# Side-chain swaps in a minibinder against diacylglycerol kinase zeta

The target was the DAGKc domain of human diacylglycerol kinase zeta.

Target sequence: PLMKPLLVFVNPKSGGNQGAKIIQSFLWYLNPRQVFDLSQGGPKEALEMYRKVHNLRILACGGDGTVGWILSTLDQLRLKPPPPVAILPLGTGNDLARTLNWGGGYTDEPVSKILSHVEEGNVVQLDRWDLHAEP

Starting binder sequence: RVLATRRRLRELARGDPDLASMAIIAVGQEPGRFTFDAPPGRDLTDTVRRVFRRALRDAGADPNVSLADITVTPYTPPDADDDPDRSVEAISL

Here is the predicted structure of the unmutated complex.
Amino acid sequence: PLMKPLLVFVNPKSGGNQGAKIIQSFLWYLNPRQVFDLSQGGPKEALEMYRKVHNLRILACGGDGTVGWILSTLDQLRLKPPPPVAILPLGTGNDLARTLNWGGGYTDEPVSKILSHVEEGNVVQLDRWDLHAEP
Amino acid sequence: RVLATRRRLRELARGDPDLASMAIIAVGQEPGRFTFDAPPGRDLTDTVRRVFRRALRDAGADPNVSLADITVTPYTPPDADDDPDRSVEAISL
């Protein structure tokens, strides 16, 4: 009852088979309605389903492309307040995960530790910038 | 192309002491959008512009681009007229 609501989005193909395995691990701790396989559809429908949930947090499990997809979807949906995004780095670049001190790759820490980090981590505003070149 | 330019931009940024922890996230087919934490009192926009120009030239996407043709502006989501300072929050460890 004190646990904050959480949506977990996983790219099952990230890190070879790590994504598919991590989905199964999360299902030991979370209701299946909280864990979403991105190969089955984008994050839009899940986020709309939880639109009225207060204090929602998001865990993005994948690489920078997965994180970008989630951020772009949040830009479209205008949720108020927008839920903060945590990152489990499963890709190869993992730039935002490194910037936010989630590391440059997943090192097989237990899901319970990952979930504790999502709950206890610091909410920060993303400083987002457009970089544009004229032709 | 966009992917080649983004890859080169990441390489150059990681080699720059002021930009090494910057995250580059490309959205759509236009020049990439990215996030980074800027230290207080530091203006990194000129450094980012110079590095982006180099990336465009190295990737062959725009070999004659000038610094004046490159802008770095705060990102604003489309149709954000009801919340002008709307931004997305992240969880940092």

All structures and binding effects below were computed rather than measured, and should be read as predictions.

## 1. V72R/A90L

For this binder, V72R/A90L was predicted to hinder binding. Binder R72 stayed against target W129 and added a salt bridge to D127. In the binder's third strand, L90 reached target V85, L96 and L100 but gave up alanine's contact with L126. The binder shifted, possibly to accommodate the leucine, and its first helix lost salt bridges. The starting design remained the incumbent.

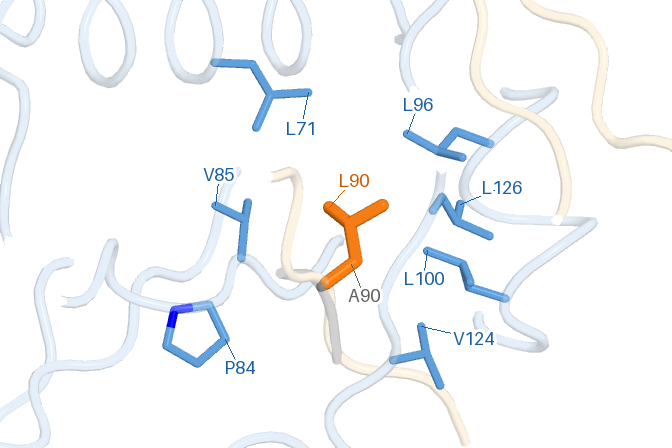
A90L among target V85, L96, L100 and L126, with the old side chain gray, the new one orange and target residues blue. Here and below, any dashes link polar atoms that lie close in one sampled model; the discussion ignores those that don't recur across predictions.

## 2. S21G

For the S21G variant, the modeled interface bound better, making it the incumbent. This binder loop position hydrogen-bonded to target T99 through its backbone both before and after the swap. Glycine may have eased the loop's geometry, although that unchanged contact did not explain the gain.

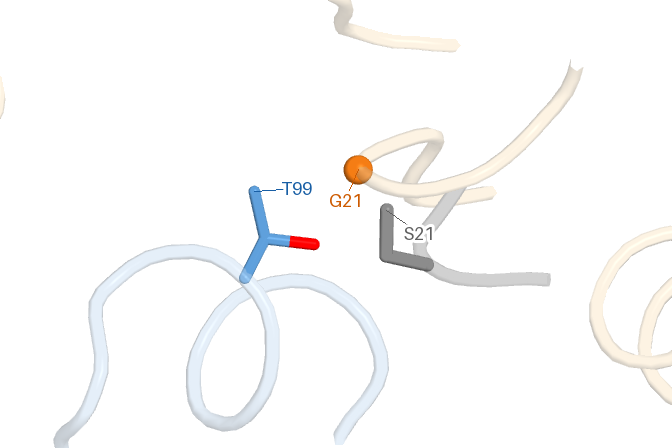
S21G beside target T99.

## 3. T71H/T73K

Per the model, T71H/T73K probably impaired recognition of the target, and it was set aside. Both positions, in the binder's second strand, kept their backbone pairing with target H132 and D130. The histidine also lay against target H132 and hydrogen-bonded to E134. However, binder F52 and I70 lost contact with target A133, so the polar gain may have cost nonpolar packing.

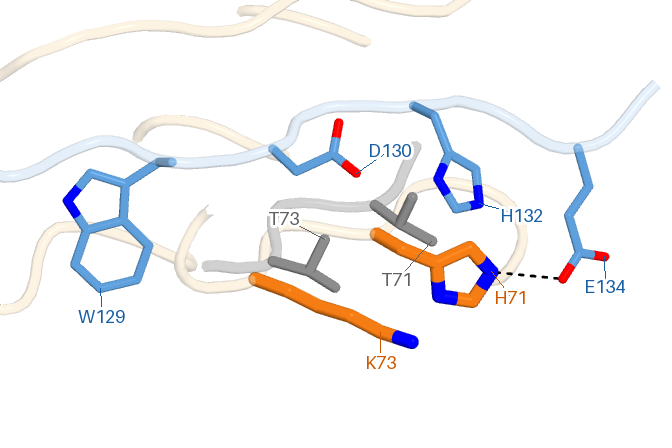
T71H/T73K alongside target W129, D130, H132 and E134.

## 4. L44P/E89R

The L44P/E89R swaps raised predicted affinity, and both were carried forward. In the binder's second helix, P44 rested on target W129, whereas leucine had made no lasting contact; proline rings often sit well on aromatic faces. In the third strand, R89 left target Q125, extended along P81 and P82, and hydrogen-bonded to the P82 backbone. This variant could not separate the two contributions.

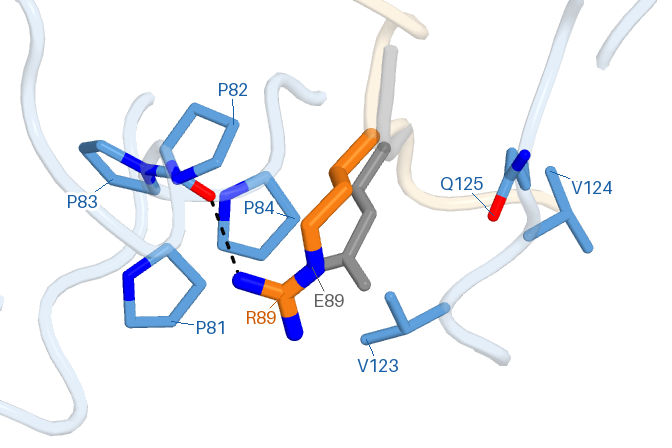
E89R near target P81, P82, P84 and V123.

## 5. I25L

I25L was binding-neutral in the prediction and was not adopted. Binder loop residue I25 had only grazed target D64, G68, L71 and L96. Leucine settled against D64, but an acidic partner presumably offered little to a hydrocarbon side chain.

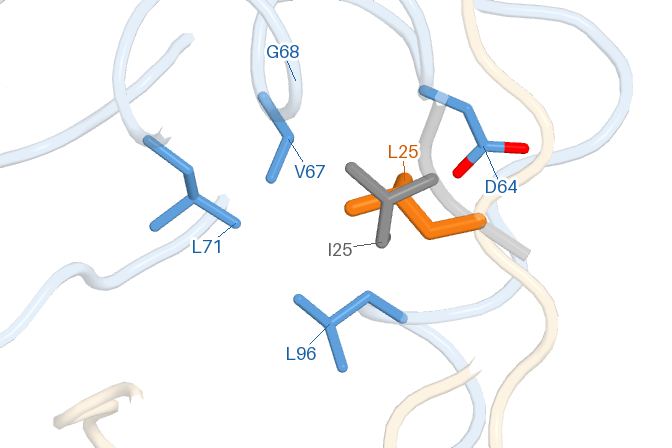
I25L near target D64, G68, L71 and L96.

## 6. P44I

With P44I, the modeled interface bound no differently, and the incumbent stood. Isoleucine in the binder's second helix did not sustain proline's contact with target W129. That contact therefore appeared dispensable, or was offset by changes such as a new salt bridge from binder D37 to target R128.

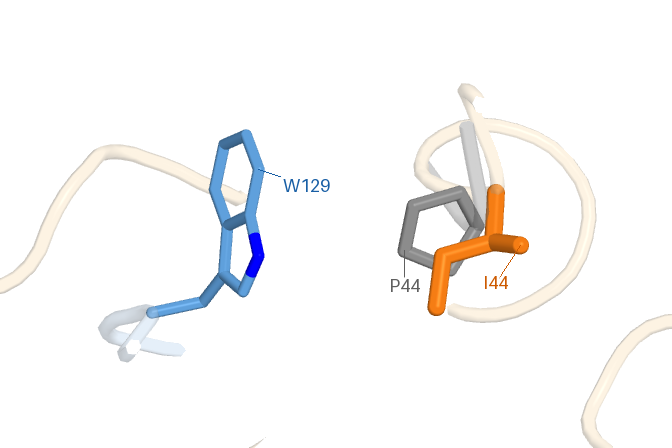
P44I beside target W129.

## 7. R89N

According to the model, R89N probably left recognition intact; arginine was retained. The shorter side chain no longer lay along target P81 and P82, yet preserved the hydrogen bond to the P82 backbone, packing with P84 and V123, and backbone pairing with V85. A positive charge thus seemed unnecessary at this strand position.

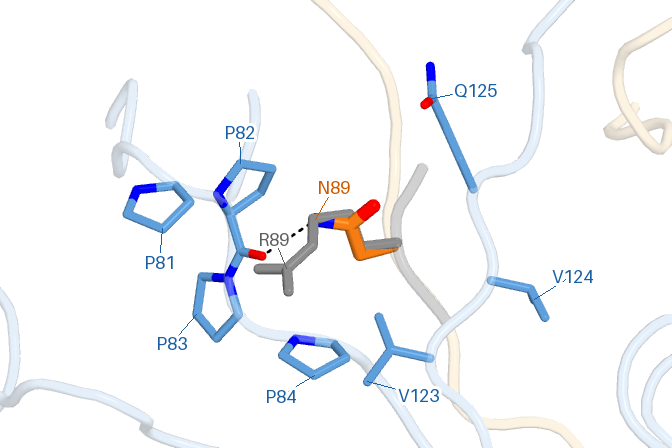
R89N near target P81, P82, P84 and V123.

## 8. I24L/I91V

I24L/I91V lowered computed affinity and was discarded. Binder loop position 24 lost its backbone hydrogen bond to target D95. In the third strand, I91 had nestled among target R57, P84, V85, A86 and G121, whereas V91 met L100 and L126 and paired with V124. These new partners suggested that the strand had slipped, perhaps because valine filled the original site less well.

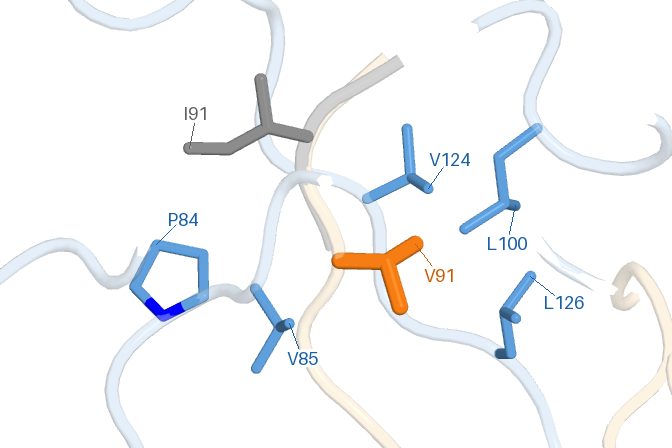
I91V near target P84, V85, L100, V124 and L126, with the old binder superposed on the new pose.

## 9. T73I/R86E

For this binder, T73I/R86E was expected to hinder binding, so neither swap was kept. Strand residue I73 preserved the backbone pairing with target D130. In the binder loop, E86 formed salt bridges with target R78 and K80 but lost the backbone hydrogen bond to R128. Charge complementarity apparently did not outweigh the other changes.

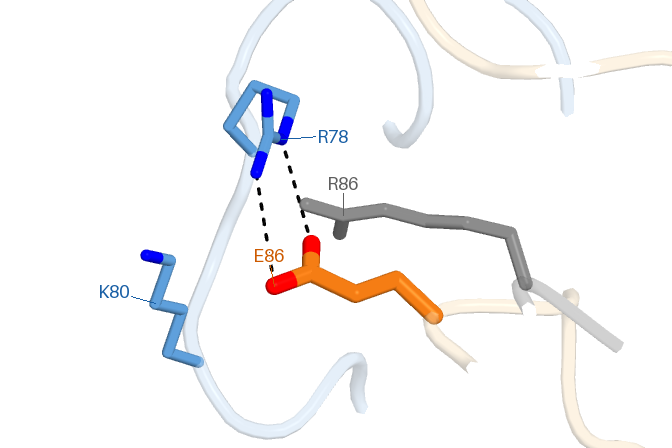
R86E beside target R78 and K80, with the old binder superposed on the new pose.

## 10. P39T

The P39T variant bound worse in the model and was dropped. Either residue at this binder loop position only brushed the target, proline at L126 and D127, threonine at Q125. Elsewhere, binder F36 lost contact with target L131, and binder T45 with target W129. Proline's rigidity may have helped position those residues.

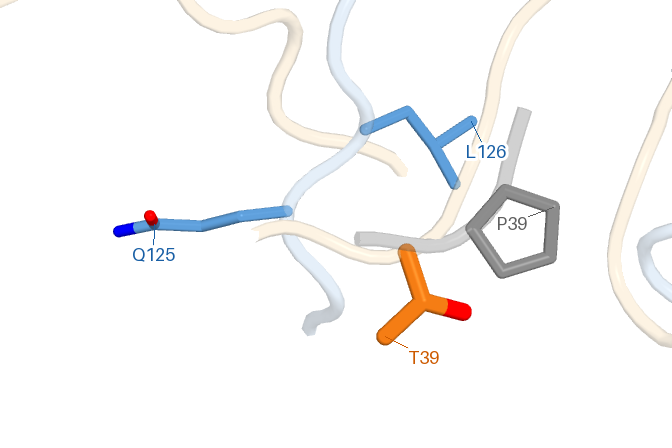
P39T near target Q125 and L126.

## 11. R86V/A90E

Per the model, R86V/A90E impaired recognition, leaving the incumbent in place. Binder V86 lost the loop's backbone hydrogen bond to target R128 and merely skimmed D75 and R78. Binder E90 stayed paired with target V124 but placed a charged side chain against L96 and L100 without a salt bridge. Either change could have been costly.

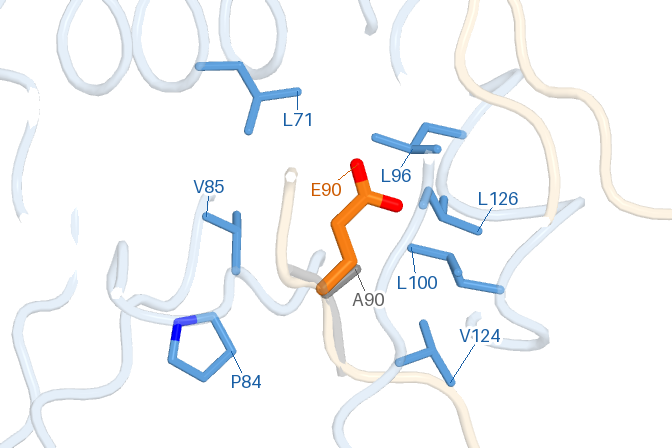
A90E among target L96, L100, V124 and L126.

## 12. R42E/P44I

R42E/P44I sharply lowered predicted affinity and was rejected. Binder I44 still touched target W129, while loop position 42 went from no stable contact to a marginal approach to target D127 and W129. Binder R6 and R10 lost their salt bridges to target D64 and D95. Because P44I alone had been neutral, R42E was the likely cause, alone or in combination, though its sparse contacts did not explain so large a loss.

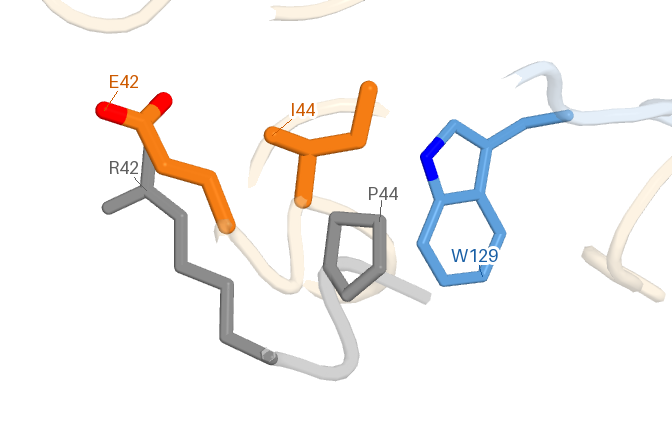
R42E/P44I near target W129.

## 13. R89E

For this binder, R89E was computed to be binding-neutral, and arginine stayed. Restoring glutamate removed the contacts with target P81 and P82 but preserved those with P84, V123 and the V85 backbone. These shared contacts seemed to matter more than charge, and the earlier L44P/E89R gain could not be assigned to arginine.

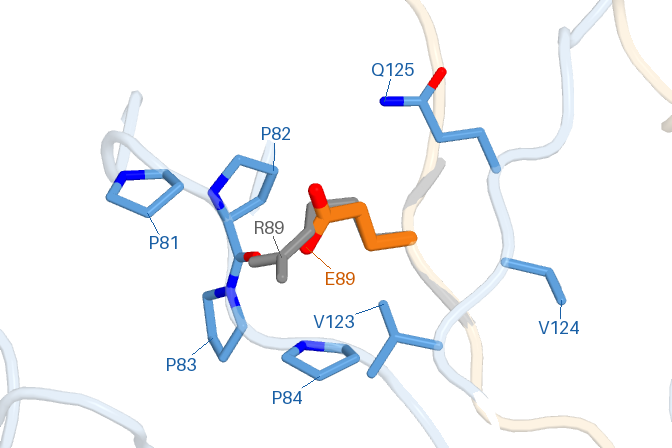
R89E near target P81, P82, P84 and V123.

## 14. S87Q/A90E

For the S87Q/A90E variant, the predicted interface bound no differently, and the incumbent was kept. Binder loop residue Q87 added target P82 to the existing Q125 contact. Binder E90 lay against target L100 and L126 and this time formed a salt bridge with R128, which may have made its charge tolerable. The comparison cast suspicion on R86V in variant 11 without isolating it.

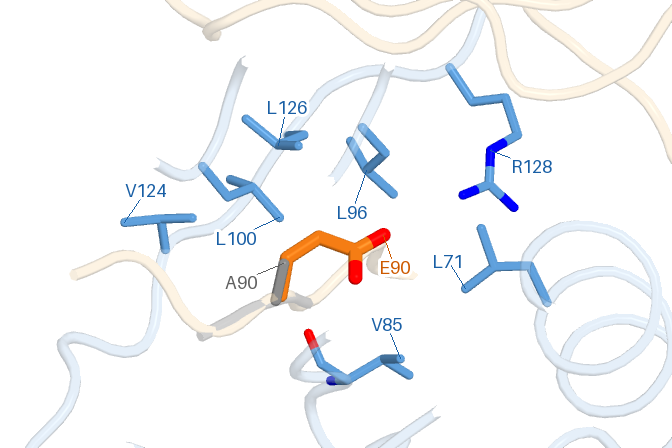
A90E among target L100, V124, L126 and R128.

## 15. I25M/T73N

In the model, I25M/T73N probably left recognition intact and was not taken forward. The longer, flexible M25 reached from its binder loop to target V67 and L71, with no net benefit for the pair. Binder N73 kept the backbone pairing with target D130, as had every side chain tried there.

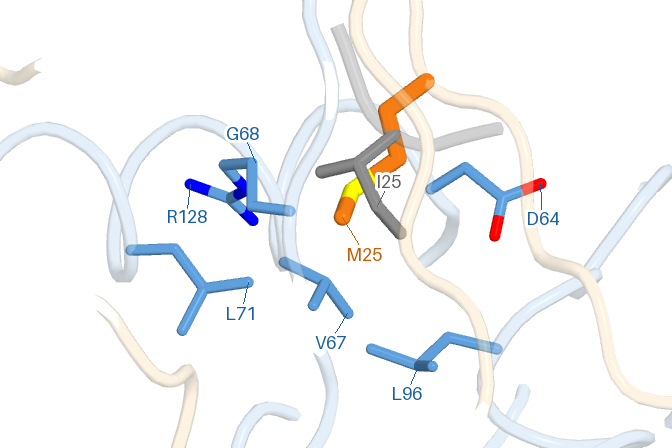
I25M near target D64, V67, G68 and L71.

## 16. T71N/R86E

T71N/R86E reduced expected affinity and was not retained. Binder strand residue N71 added a hydrogen bond to target E134. Binder E86 again bridged to target R78 and K80, now keeping the backbone bond to R128, so loss of that bond could not explain every setback involving position 86. The binder's first helix lost salt bridges to target D64 and D95, a possible distant cost.

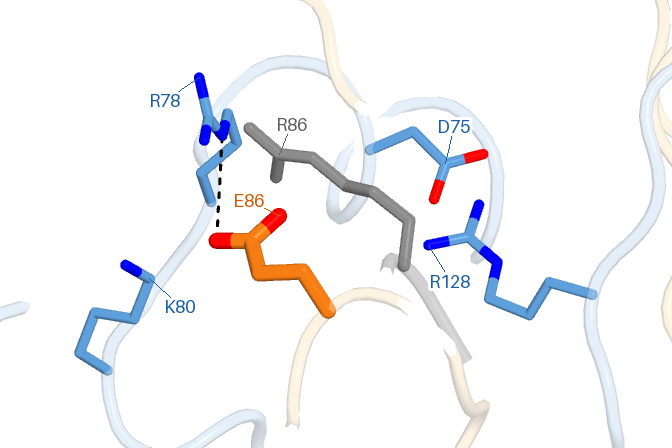
R86E near target D75, R78, K80 and R128.

## 17. A38I/L93P

For this binder, A38I/L93P was predicted to help binding, and it became the incumbent. In the first strand, I38 kept the backbone pairing with target D127. Terminal P93 remained against target N101, W102 and H117 but lost the backbone hydrogen bond to L100, consistent with proline's missing amide hydrogen. Binder D37 gained a salt bridge to target R128, and binder P39 and V88 gained contact with target L126. The benefit may therefore have been indirect, and neither swap was tested alone.

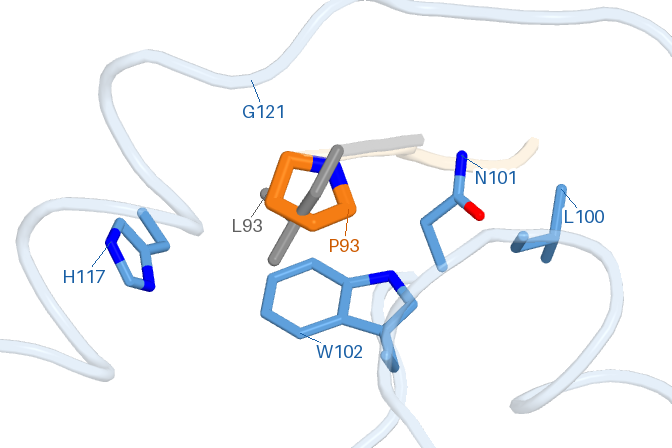
L93P beside target L100, N101, W102 and H117.

## Final design and predicted preferences

The best design carried S21G/A38I/L44P/E89R/L93P. It was predicted to bind far better than the start, with a confidently modeled interface.

Final binder sequence: RVLATRRRLRELARGDPDLAGMAIIAVGQEPGRFTFDIPPGRDPTDTVRRVFRRALRDAGADPNVSLADITVTPYTPPDADDDPDRSVRAISP

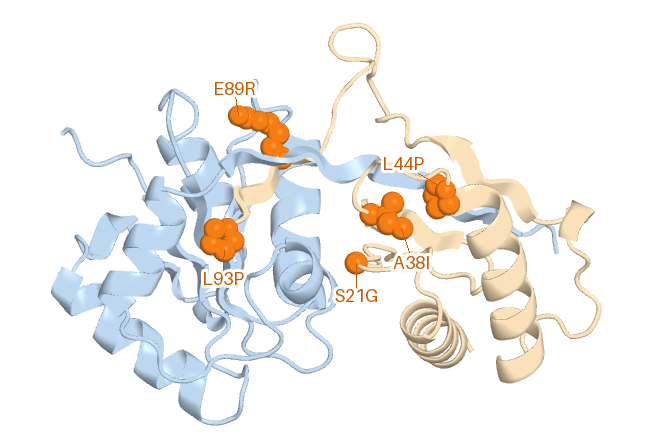
The final complex, with the target pale blue, the binder pale orange and side chains that differ from the start as orange spheres.

The predictions favored a binder whose strands paired through their backbones with target N122–E134. Nonpolar side chains covered target W129, L131 and A133, notably binder F34, F36, V48, F52, I70 and V72, aided by aromatic Y75. In the binder's third strand, the favored arrangement placed hydrophobic V88 against target L71 and L126, small A90 beside target L100, and the larger I91 against target P84–A86.

Within the binder, the model preferred glycine at 21, proline at 39, and I38 together with P93. Position 89 accepted arginine, asparagine or glutamate, position 44 proline or isoleucine, and position 25 several hydrophobic residues. The predictions argued against glutamate at 42 and, less directly because those swaps were never isolated, against replacing R86, shortening I91 or placing leucine at 90. Added salt bridges and hydrogen bonds were no reliable guide to predicted affinity, particularly when established contacts were lost elsewhere.